# Engineering a nanobody against a YmaF family protein

The target, from the YmaF family: MYYNSDILHVHKYCFPTTFDHGHSHRIIGVSSLGIRRGNTHVHCYRGITTVDNGHVHYYKGETGPAIHLPSGGHIHCYKGITTIEDRHRHAYEGTDYPSCP

The starting nanobody, numbered sequentially like the target: QVQLQESGGGSVQAGGSLTLSCAASGYSLRRSLVGWFRQAPGKENEGVAAINVILDYPTYADSVKGRFTISRDNAKDTVYLRMNSLKPEDTAIYYCASFRVDYRRGTFDEYWGQGTQVTVSS

Backbone model:
Amino acid sequence: MYYNSDILHVHKYCFPTTFDHGHSHRIIGVSSLGIRRGNTHVHCYRGITTVDNGHVHYYKGETGPAIHLPSGGHIHCYKGITTIEDRHRHAYEGTDYPSCP
Amino acid sequence: QVQLQESGGGSVQAGGSLTLSCAASGYSLRRSLVGWFRQAPGKENEGVAAINVILDYPTYADSVKGRFTISRDNAKDTVYLRMNSLKPEDTAIYYCASFRVDYRRGTFDEYWGQGTQVTVSS
């Protein structure tokens, strides 16, 4: 199956934050469409974490550039820190699901 | 039961305009990414425009930038795609899709409409 250009789709993502203050959350959501950056592209993302320990955190950013997979398709890296909620925050670093199966 | 229903498709001459609507029932679009995707005969499905209420930022395929505008009416749980300066290459079945996250369960819900035909003649 052939897919459109890398910028013509979105990515689902779901990965854990760091474990801090006795718990962690998942960074989960769906990115924007691709945004051209020179010879590659990125995606914008923004959301809230899963509800864990009775609260959520907010996060936002741009992904790293496309990382092309040997099987076809590509993924992007996500890295950052959440907002401070309930007097703490979490860091995160993960990848999304591929844009093609 | 969640359903998405597209409307507003039809035939138009090149240079014309159409506005597509995607109405949700049994489902709130407030916490979703909603996107318009299209599939022309013999081609792969491609993203056209997407909007996420949290991102507060629409994104567009390069081929439609400046011509198409995605917008939301949260009170009606409806997303629109205003298409201006239509070209024959815009001919396709247009689908709306909604991606919702269940933040308590940590799962995705993905819903697609059945599609609406847009035909642009030269």

Every structure here, and every gain, loss or tie in binding, is a computational estimate rather than a measurement.

## Candidate 1: Y103L

Y103L replaces the binder's CDR3 Tyr103, which lies against target Ile28 and Ile48 and shares a backbone hydrogen bond with Val51. The edit probably leaves predicted binding just as tight, so the starting design remains the running best. Leucine keeps that bond and trades Ile28 for target Thr50, suggesting that the ring is dispensable.

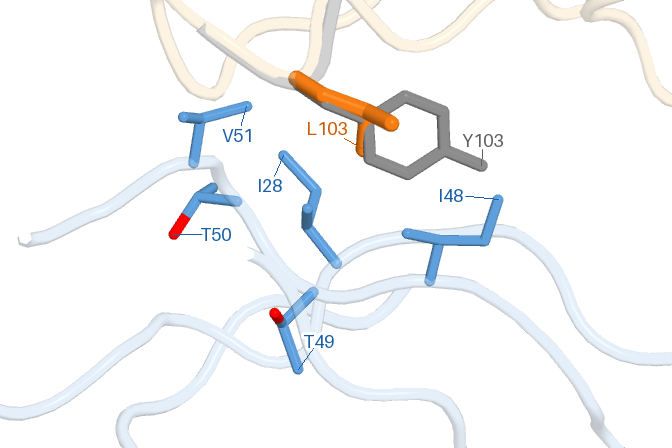
Y103L, with the old side chain gray, the new one orange, and target residues including Ile28, Ile48, Thr50 and Val51 blue. Each close-up shows one of several predicted models, with close polar atoms joined by dashes; only those that persist from model to model count as bonds in the text.

## Candidate 2: L55V

L55V shortens the binder's CDR2 Leu55, which touches target Ser32, Tyr45 and Arg46. Computed against the running best, the outcome is flat for binding, and leucine stays. Valine meets target Arg46 and Tyr58, while binder Asn52 gains a hydrogen bond to the Arg46 backbone, perhaps offsetting the lost packing.

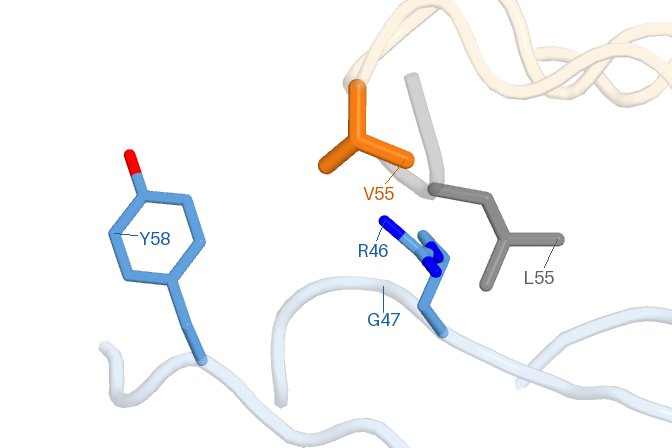
L55V near target Arg46, Gly47 and Tyr58, with the old binder laid onto the new pose.

## Candidate 3: N52W

N52W enlarges the binder's CDR2 Asn52, which only grazes target Val30. The modelled grip is kept as it was, and the edit is dropped. Even tryptophan merely brushes target Val30 and Arg46, so its extra surface apparently goes unused.

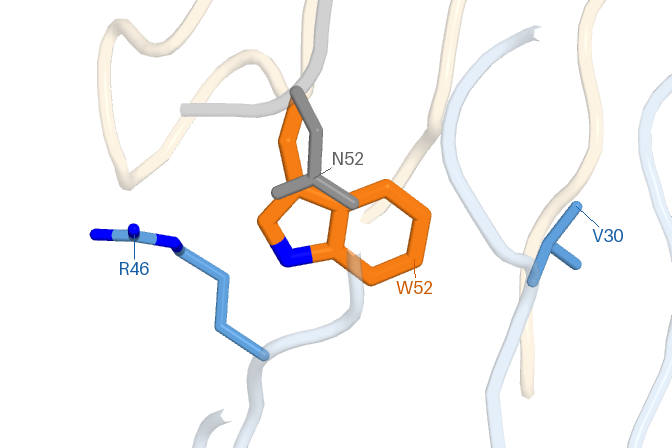
N52W beside target Val30 and Arg46.

## Candidate 4: I54V/Y57S

I54V/Y57S trims two CDR2 residues. Binder Ile54 contacts target Arg46 and Gly47, hydrogen bonding to the former through its backbone, while binder Tyr57 skims target Ile35. Under these edits, predicted binding is unaffected, and neither is kept. Val54 preserves its predecessor's contacts and Ser57 makes no steady ones, so the deleted atoms probably contribute little.

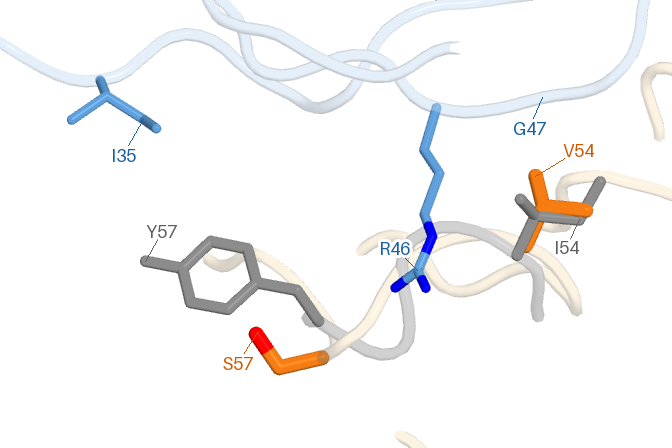
I54V/Y57S with target Ile35, Arg46 and Gly47.

## Candidate 5: Y57W/F99I

Y57W/F99I changes binder Tyr57, in faint contact with target Ile35, and CDR3 Phe99, which rests on target Val10, Lys12 and Val30. Through this pair, predicted affinity rises, giving a new running best.

Trp57 spreads across target Ser32, Cys44, Tyr45 and Arg46, while Ile99 retains Lys12 and Val30. The broad indole plausibly covers a patch that tyrosine misses, though this candidate cannot separate the two edits.

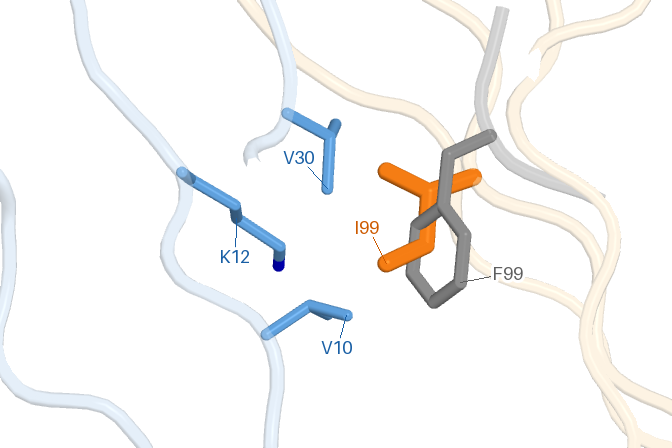
F99I among target Val10, Lys12 and Val30.

## Candidate 6: T59Q

T59Q lengthens the binder's CDR2 Thr59, which sits against target Ser32. The edit is expected to leave the nanobody binding less tightly, so threonine stays. Glutamine still touches Ser32, leaving the loss unexplained by contacts. A long, flexible side chain may simply fit less well here.

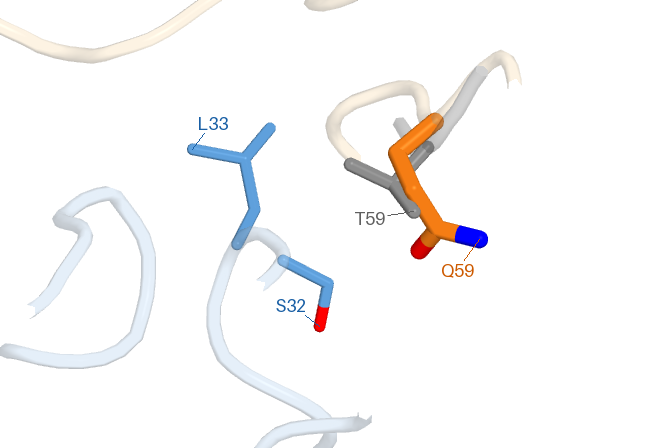
T59Q beside target Ser32 and Leu33.

## Candidate 7: V101I

V101I adds a carbon to the binder's CDR3 Val101, which meets target Ile28. Against the running best, computed binding is flat, and valine is retained. Isoleucine also reaches target Gly29, and nearby backbone hydrogen bonds form, but binder Phe108 loses target Val30. These changes may cancel.

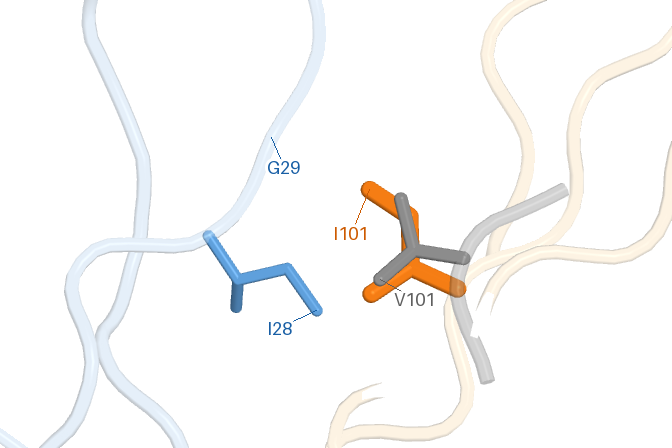
V101I with target Ile28 and Gly29.

## Candidate 8: L33T/G106I

L33T/G106I alters the binder at CDR1 Leu33, which contacts target Val30, and CDR3 Gly106, which grazes target Cys14, Arg26 and Ile28. Its modelled grip is thereby tightened, and both edits join the running best.

Thr33 keeps Val30, and Ile106 only brushes glycine's neighbors plus target Thr50. The contacts reveal no clear cause. Replacing flexible glycine might steady the loop, but either edit could be responsible.

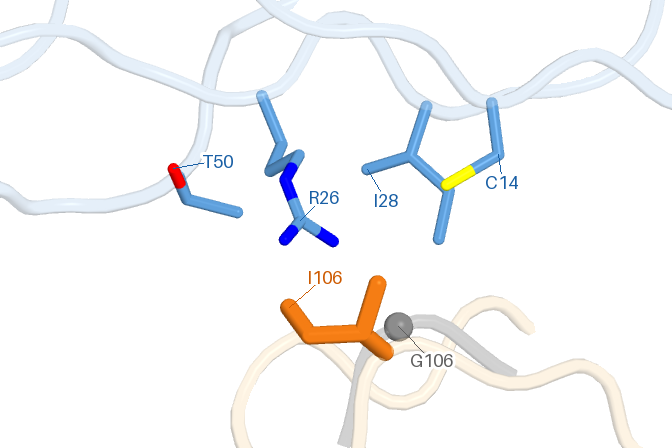
G106I near target Cys14, Arg26, Ile28 and Thr50.

## Candidate 9: F108A

F108A removes the ring of the binder's CDR3 Phe108, which covers target Lys12, Ile28 and Gly29. Under this edit, predicted binding is worse, and phenylalanine stays. Alanine reaches only Lys12, probably because a methyl group is too small to cover the nonpolar surface of these target strands.

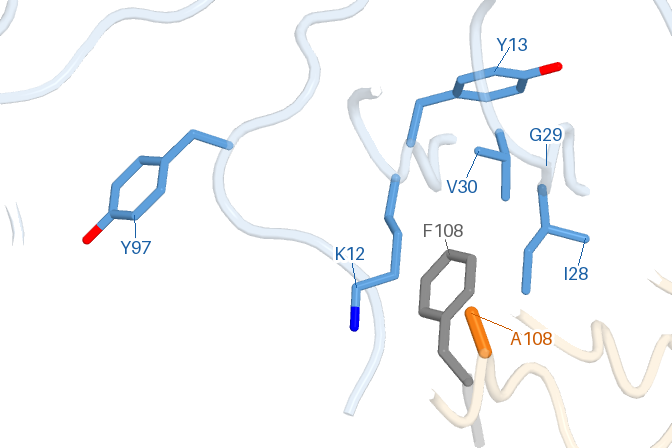
F108A with target residues including Lys12, Ile28 and Gly29.

## Candidate 10: I99F/F108I

I99F/F108I swaps the side chains of binder Ile99, touching target Lys12 and Val30, and binder Phe108, touching target Lys12, Ile28 and Gly29. Through the swap, predicted affinity holds steady, and the running best stands.

Ile108 keeps the ring's partners, and Phe99 adds target Val10. Hydrophobic bulk may therefore matter more than aromaticity at 108, although the edits could be compensating for each other.

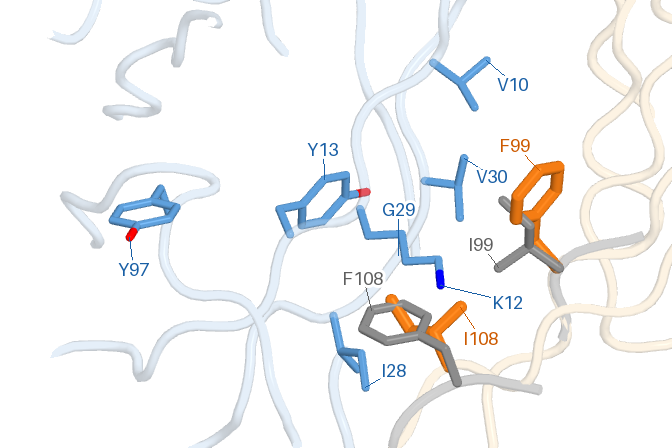
I99F/F108I amid target residues including Val10, Lys12, Ile28 and Val30.

## Candidate 11: S28T/V101I

S28T/V101I changes the binder's CDR1 Ser28, which has no lasting target contact, and Val101, which rests on target Ile28. The pair probably leaves modelled binding just as tight and is set aside. Binder Thr28 stays uninvolved, and Ile101 again adds target Gly29, a contact that seems to be worth little.

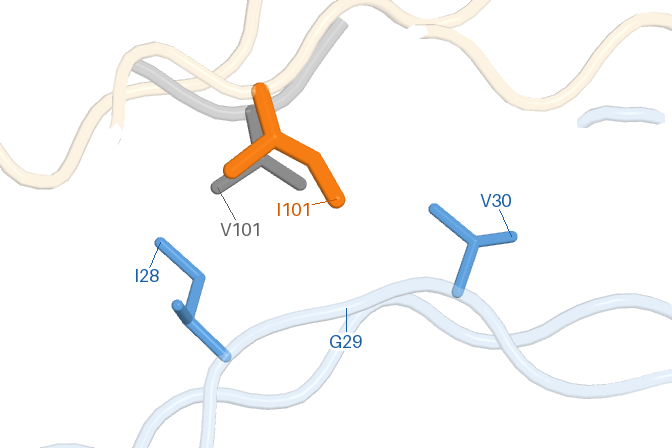
V101I alongside target Ile28, Gly29 and Val30.

## Candidate 12: T33L/W57Q

T33L/W57Q replaces binder Thr33, next to target Val30, and binder Trp57, spanning target Ser32, Cys44, Tyr45 and Arg46. Computed against the running best, the outcome is negative for binding, and both edits are discarded.

The pose shifts, Leu33 meets target Val10 instead, and Gln57 finds no steady partner. Losing the indole's packing is a likely cause, though the reversion at 33 may contribute.

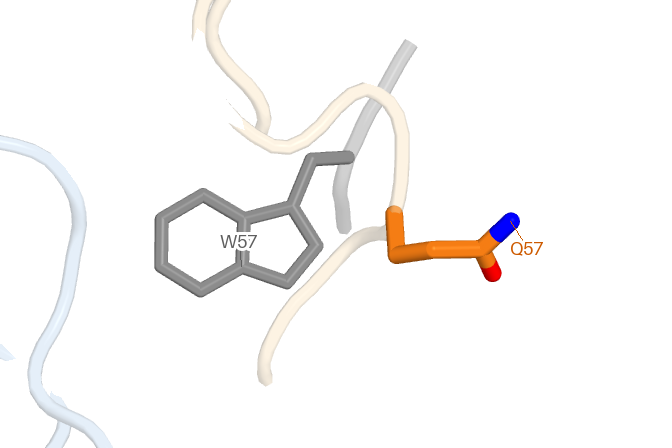
W57Q, with the old binder laid onto the new pose and no target residue near enough to draw.

## Candidate 13: Y103K

Y103K puts a positive charge in place of binder Tyr103, which now lies against target Ile28, Thr49 and Thr50. The binder's predicted grip tightens, and this becomes the running best.

Lys103 hydrogen bonds to the backbone of target Ile48. Elsewhere, binder Thr59 bonds to the backbone of target Leu33, and binder Phe108 reaches target Tyr97. Since leucine earlier only matches tyrosine, the benefit may come from an amine on a flexible chain finding a backbone carbonyl.

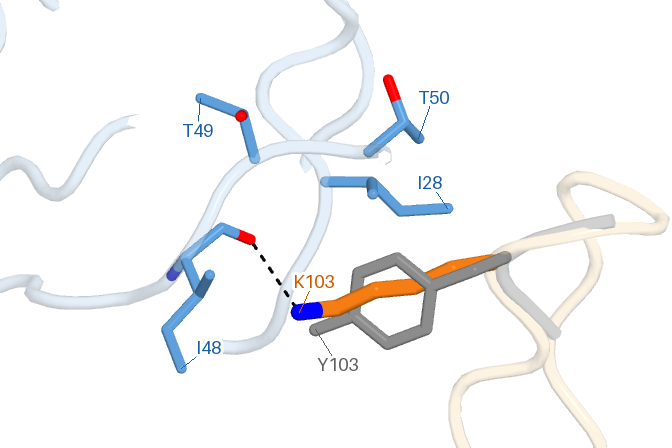
Y103K with target Ile28, Ile48, Thr49 and Thr50.

## Candidate 14: I99F

I99F restores the original residue at binder Ile99, now nestled among target Asn4, Ser5, Lys12 and Val30. Under this edit, binding is predicted to be worse, so isoleucine stays.

Phenylalanine keeps Val30 and gains target Val10 but loses the other partners. The smaller, branched side chain appears to fit better in this setting. The tie in candidate 10, where binder position 108 also shrinks, suggests that the preference depends on neighboring residues.

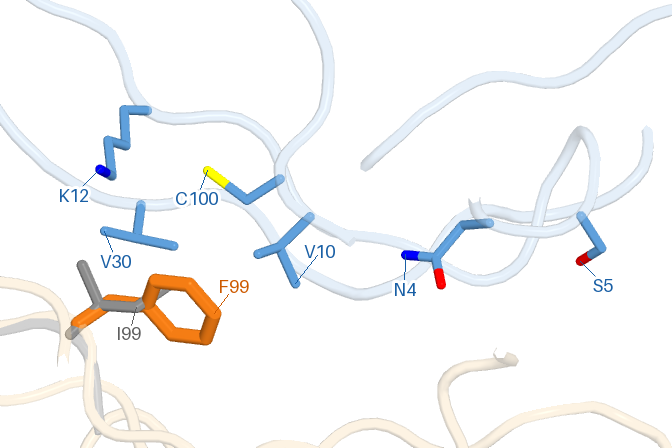
I99F among target residues including Asn4, Ser5, Val10, Lys12 and Val30.

## Candidate 15: A50N/I106K

A50N/I106K adds polarity at the binder's CDR2 Ala50, which skims target Leu33, and at binder Ile106, which now leans on target Ile28. With these edits, predicted affinity falls sharply, and neither is kept.

The complex cannot be modelled reliably, so there are no new contacts to interpret. Asparagine might crowd a nonpolar spot, or lysine might be repelled by nearby target Arg26, but both ideas are conjecture.

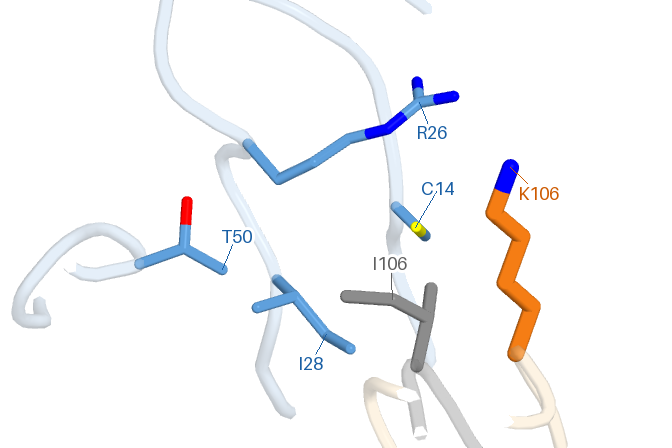
I106K near target Cys14, Arg26, Ile28 and Thr50, with the variant laid onto the earlier design's pose.

## Candidate 16: I54L

I54L moves the branch point of binder Ile54, now in only glancing contact with target Ile48. The edit is expected to leave the nanobody binding more tightly, and it enters the running best. Leucine touches Ile48 just as lightly, so the contacts do not explain the gain.

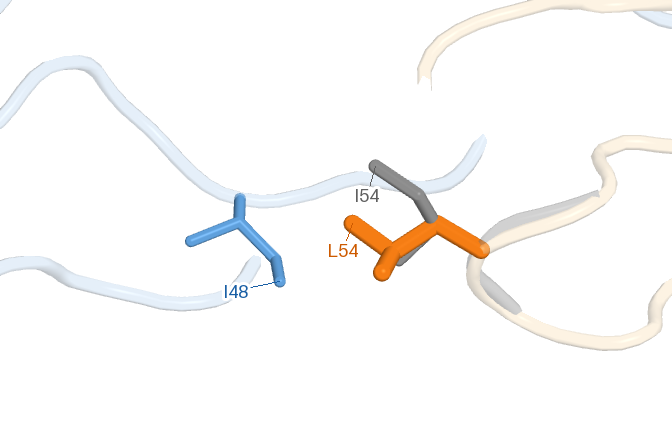
I54L beside target Ile48.

## Candidate 17: T59V

T59V substitutes a methyl for the hydroxyl of binder Thr59, which contacts target Ser32 and hydrogen bonds to the backbone of target Leu33. Computed against the running best, the outcome is strongly negative for binding, and threonine stays.

Valine keeps Ser32 but loses the hydrogen bond, and framework contacts around target Ile7 and Leu8 rearrange. Because the two side chains have similar shapes, the hydroxyl probably matters. The earlier loss with glutamine suggests that polarity alone is insufficient.

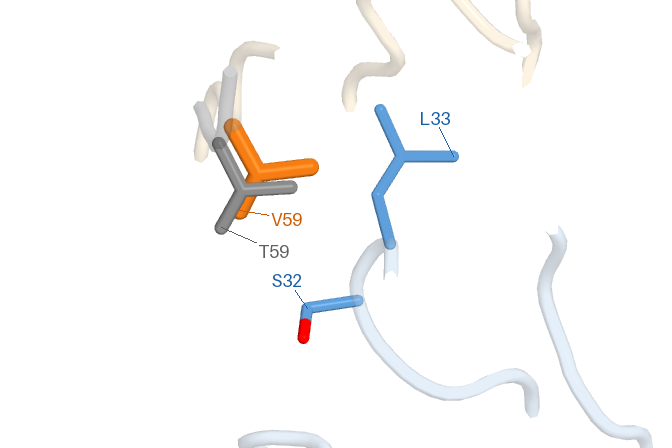
T59V next to target Ser32 and Leu33.

## What the target wants from a binder

The best design overall is candidate 16, which carries L33T/I54L/Y57W/F99I/Y103K/G106I and is predicted to bind far better than the starting nanobody.

Its sequence: QVQLQESGGGSVQAGGSLTLSCAASGYSLRRSTVGWFRQAPGKENEGVAAINVLLDWPTYADSVKGRFTISRDNAKDTVYLRMNSLKPEDTAIYYCASIRVDKRRITFDEYWGQGTQVTVSS

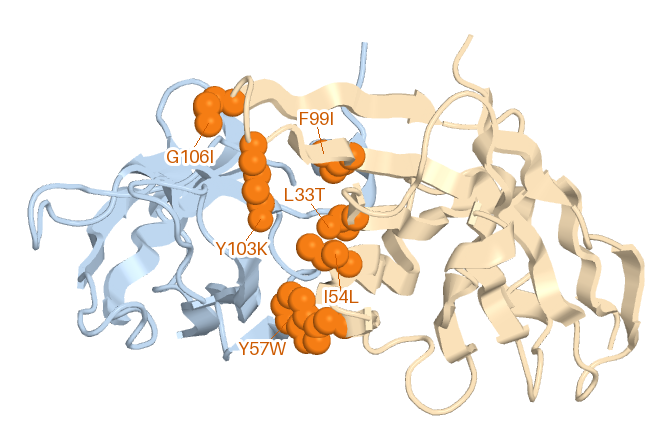
The final complex, with the target pale blue, the binder pale orange and the side chains that differ from the start as orange spheres.

In the binder's CDR2, the predictions favor a small hydroxyl-bearing residue, Thr59, beside the backbone of target Leu33. They also favor Leu54, for unclear reasons, and a broad aromatic, Trp57, over target Ser32 and Cys44 through Arg46. Support for Trp57, as for binder Thr33 and Ile106, comes only from paired edits.

In CDR3, they favor hydrophobic coverage of target Lys12, Ile28 and Val30, supplied by a compact Ile99 and a bulky Phe108, with Lys103 donating a hydrogen bond to the backbone of target Ile48. The final model also includes contacts that no candidate tests directly: salt bridges from binder Asp62 and Glu110 to target Arg36 and Lys12, respectively, and framework Phe37 and Trp112 against the target's N-terminal helix.

The predictions argue against valine or glutamine at binder position 59, alanine at 108, a lone return to phenylalanine at 99, and the pairs T33L/W57Q and A50N/I106K. Extra bulk at 52 or 101 brings no expected benefit.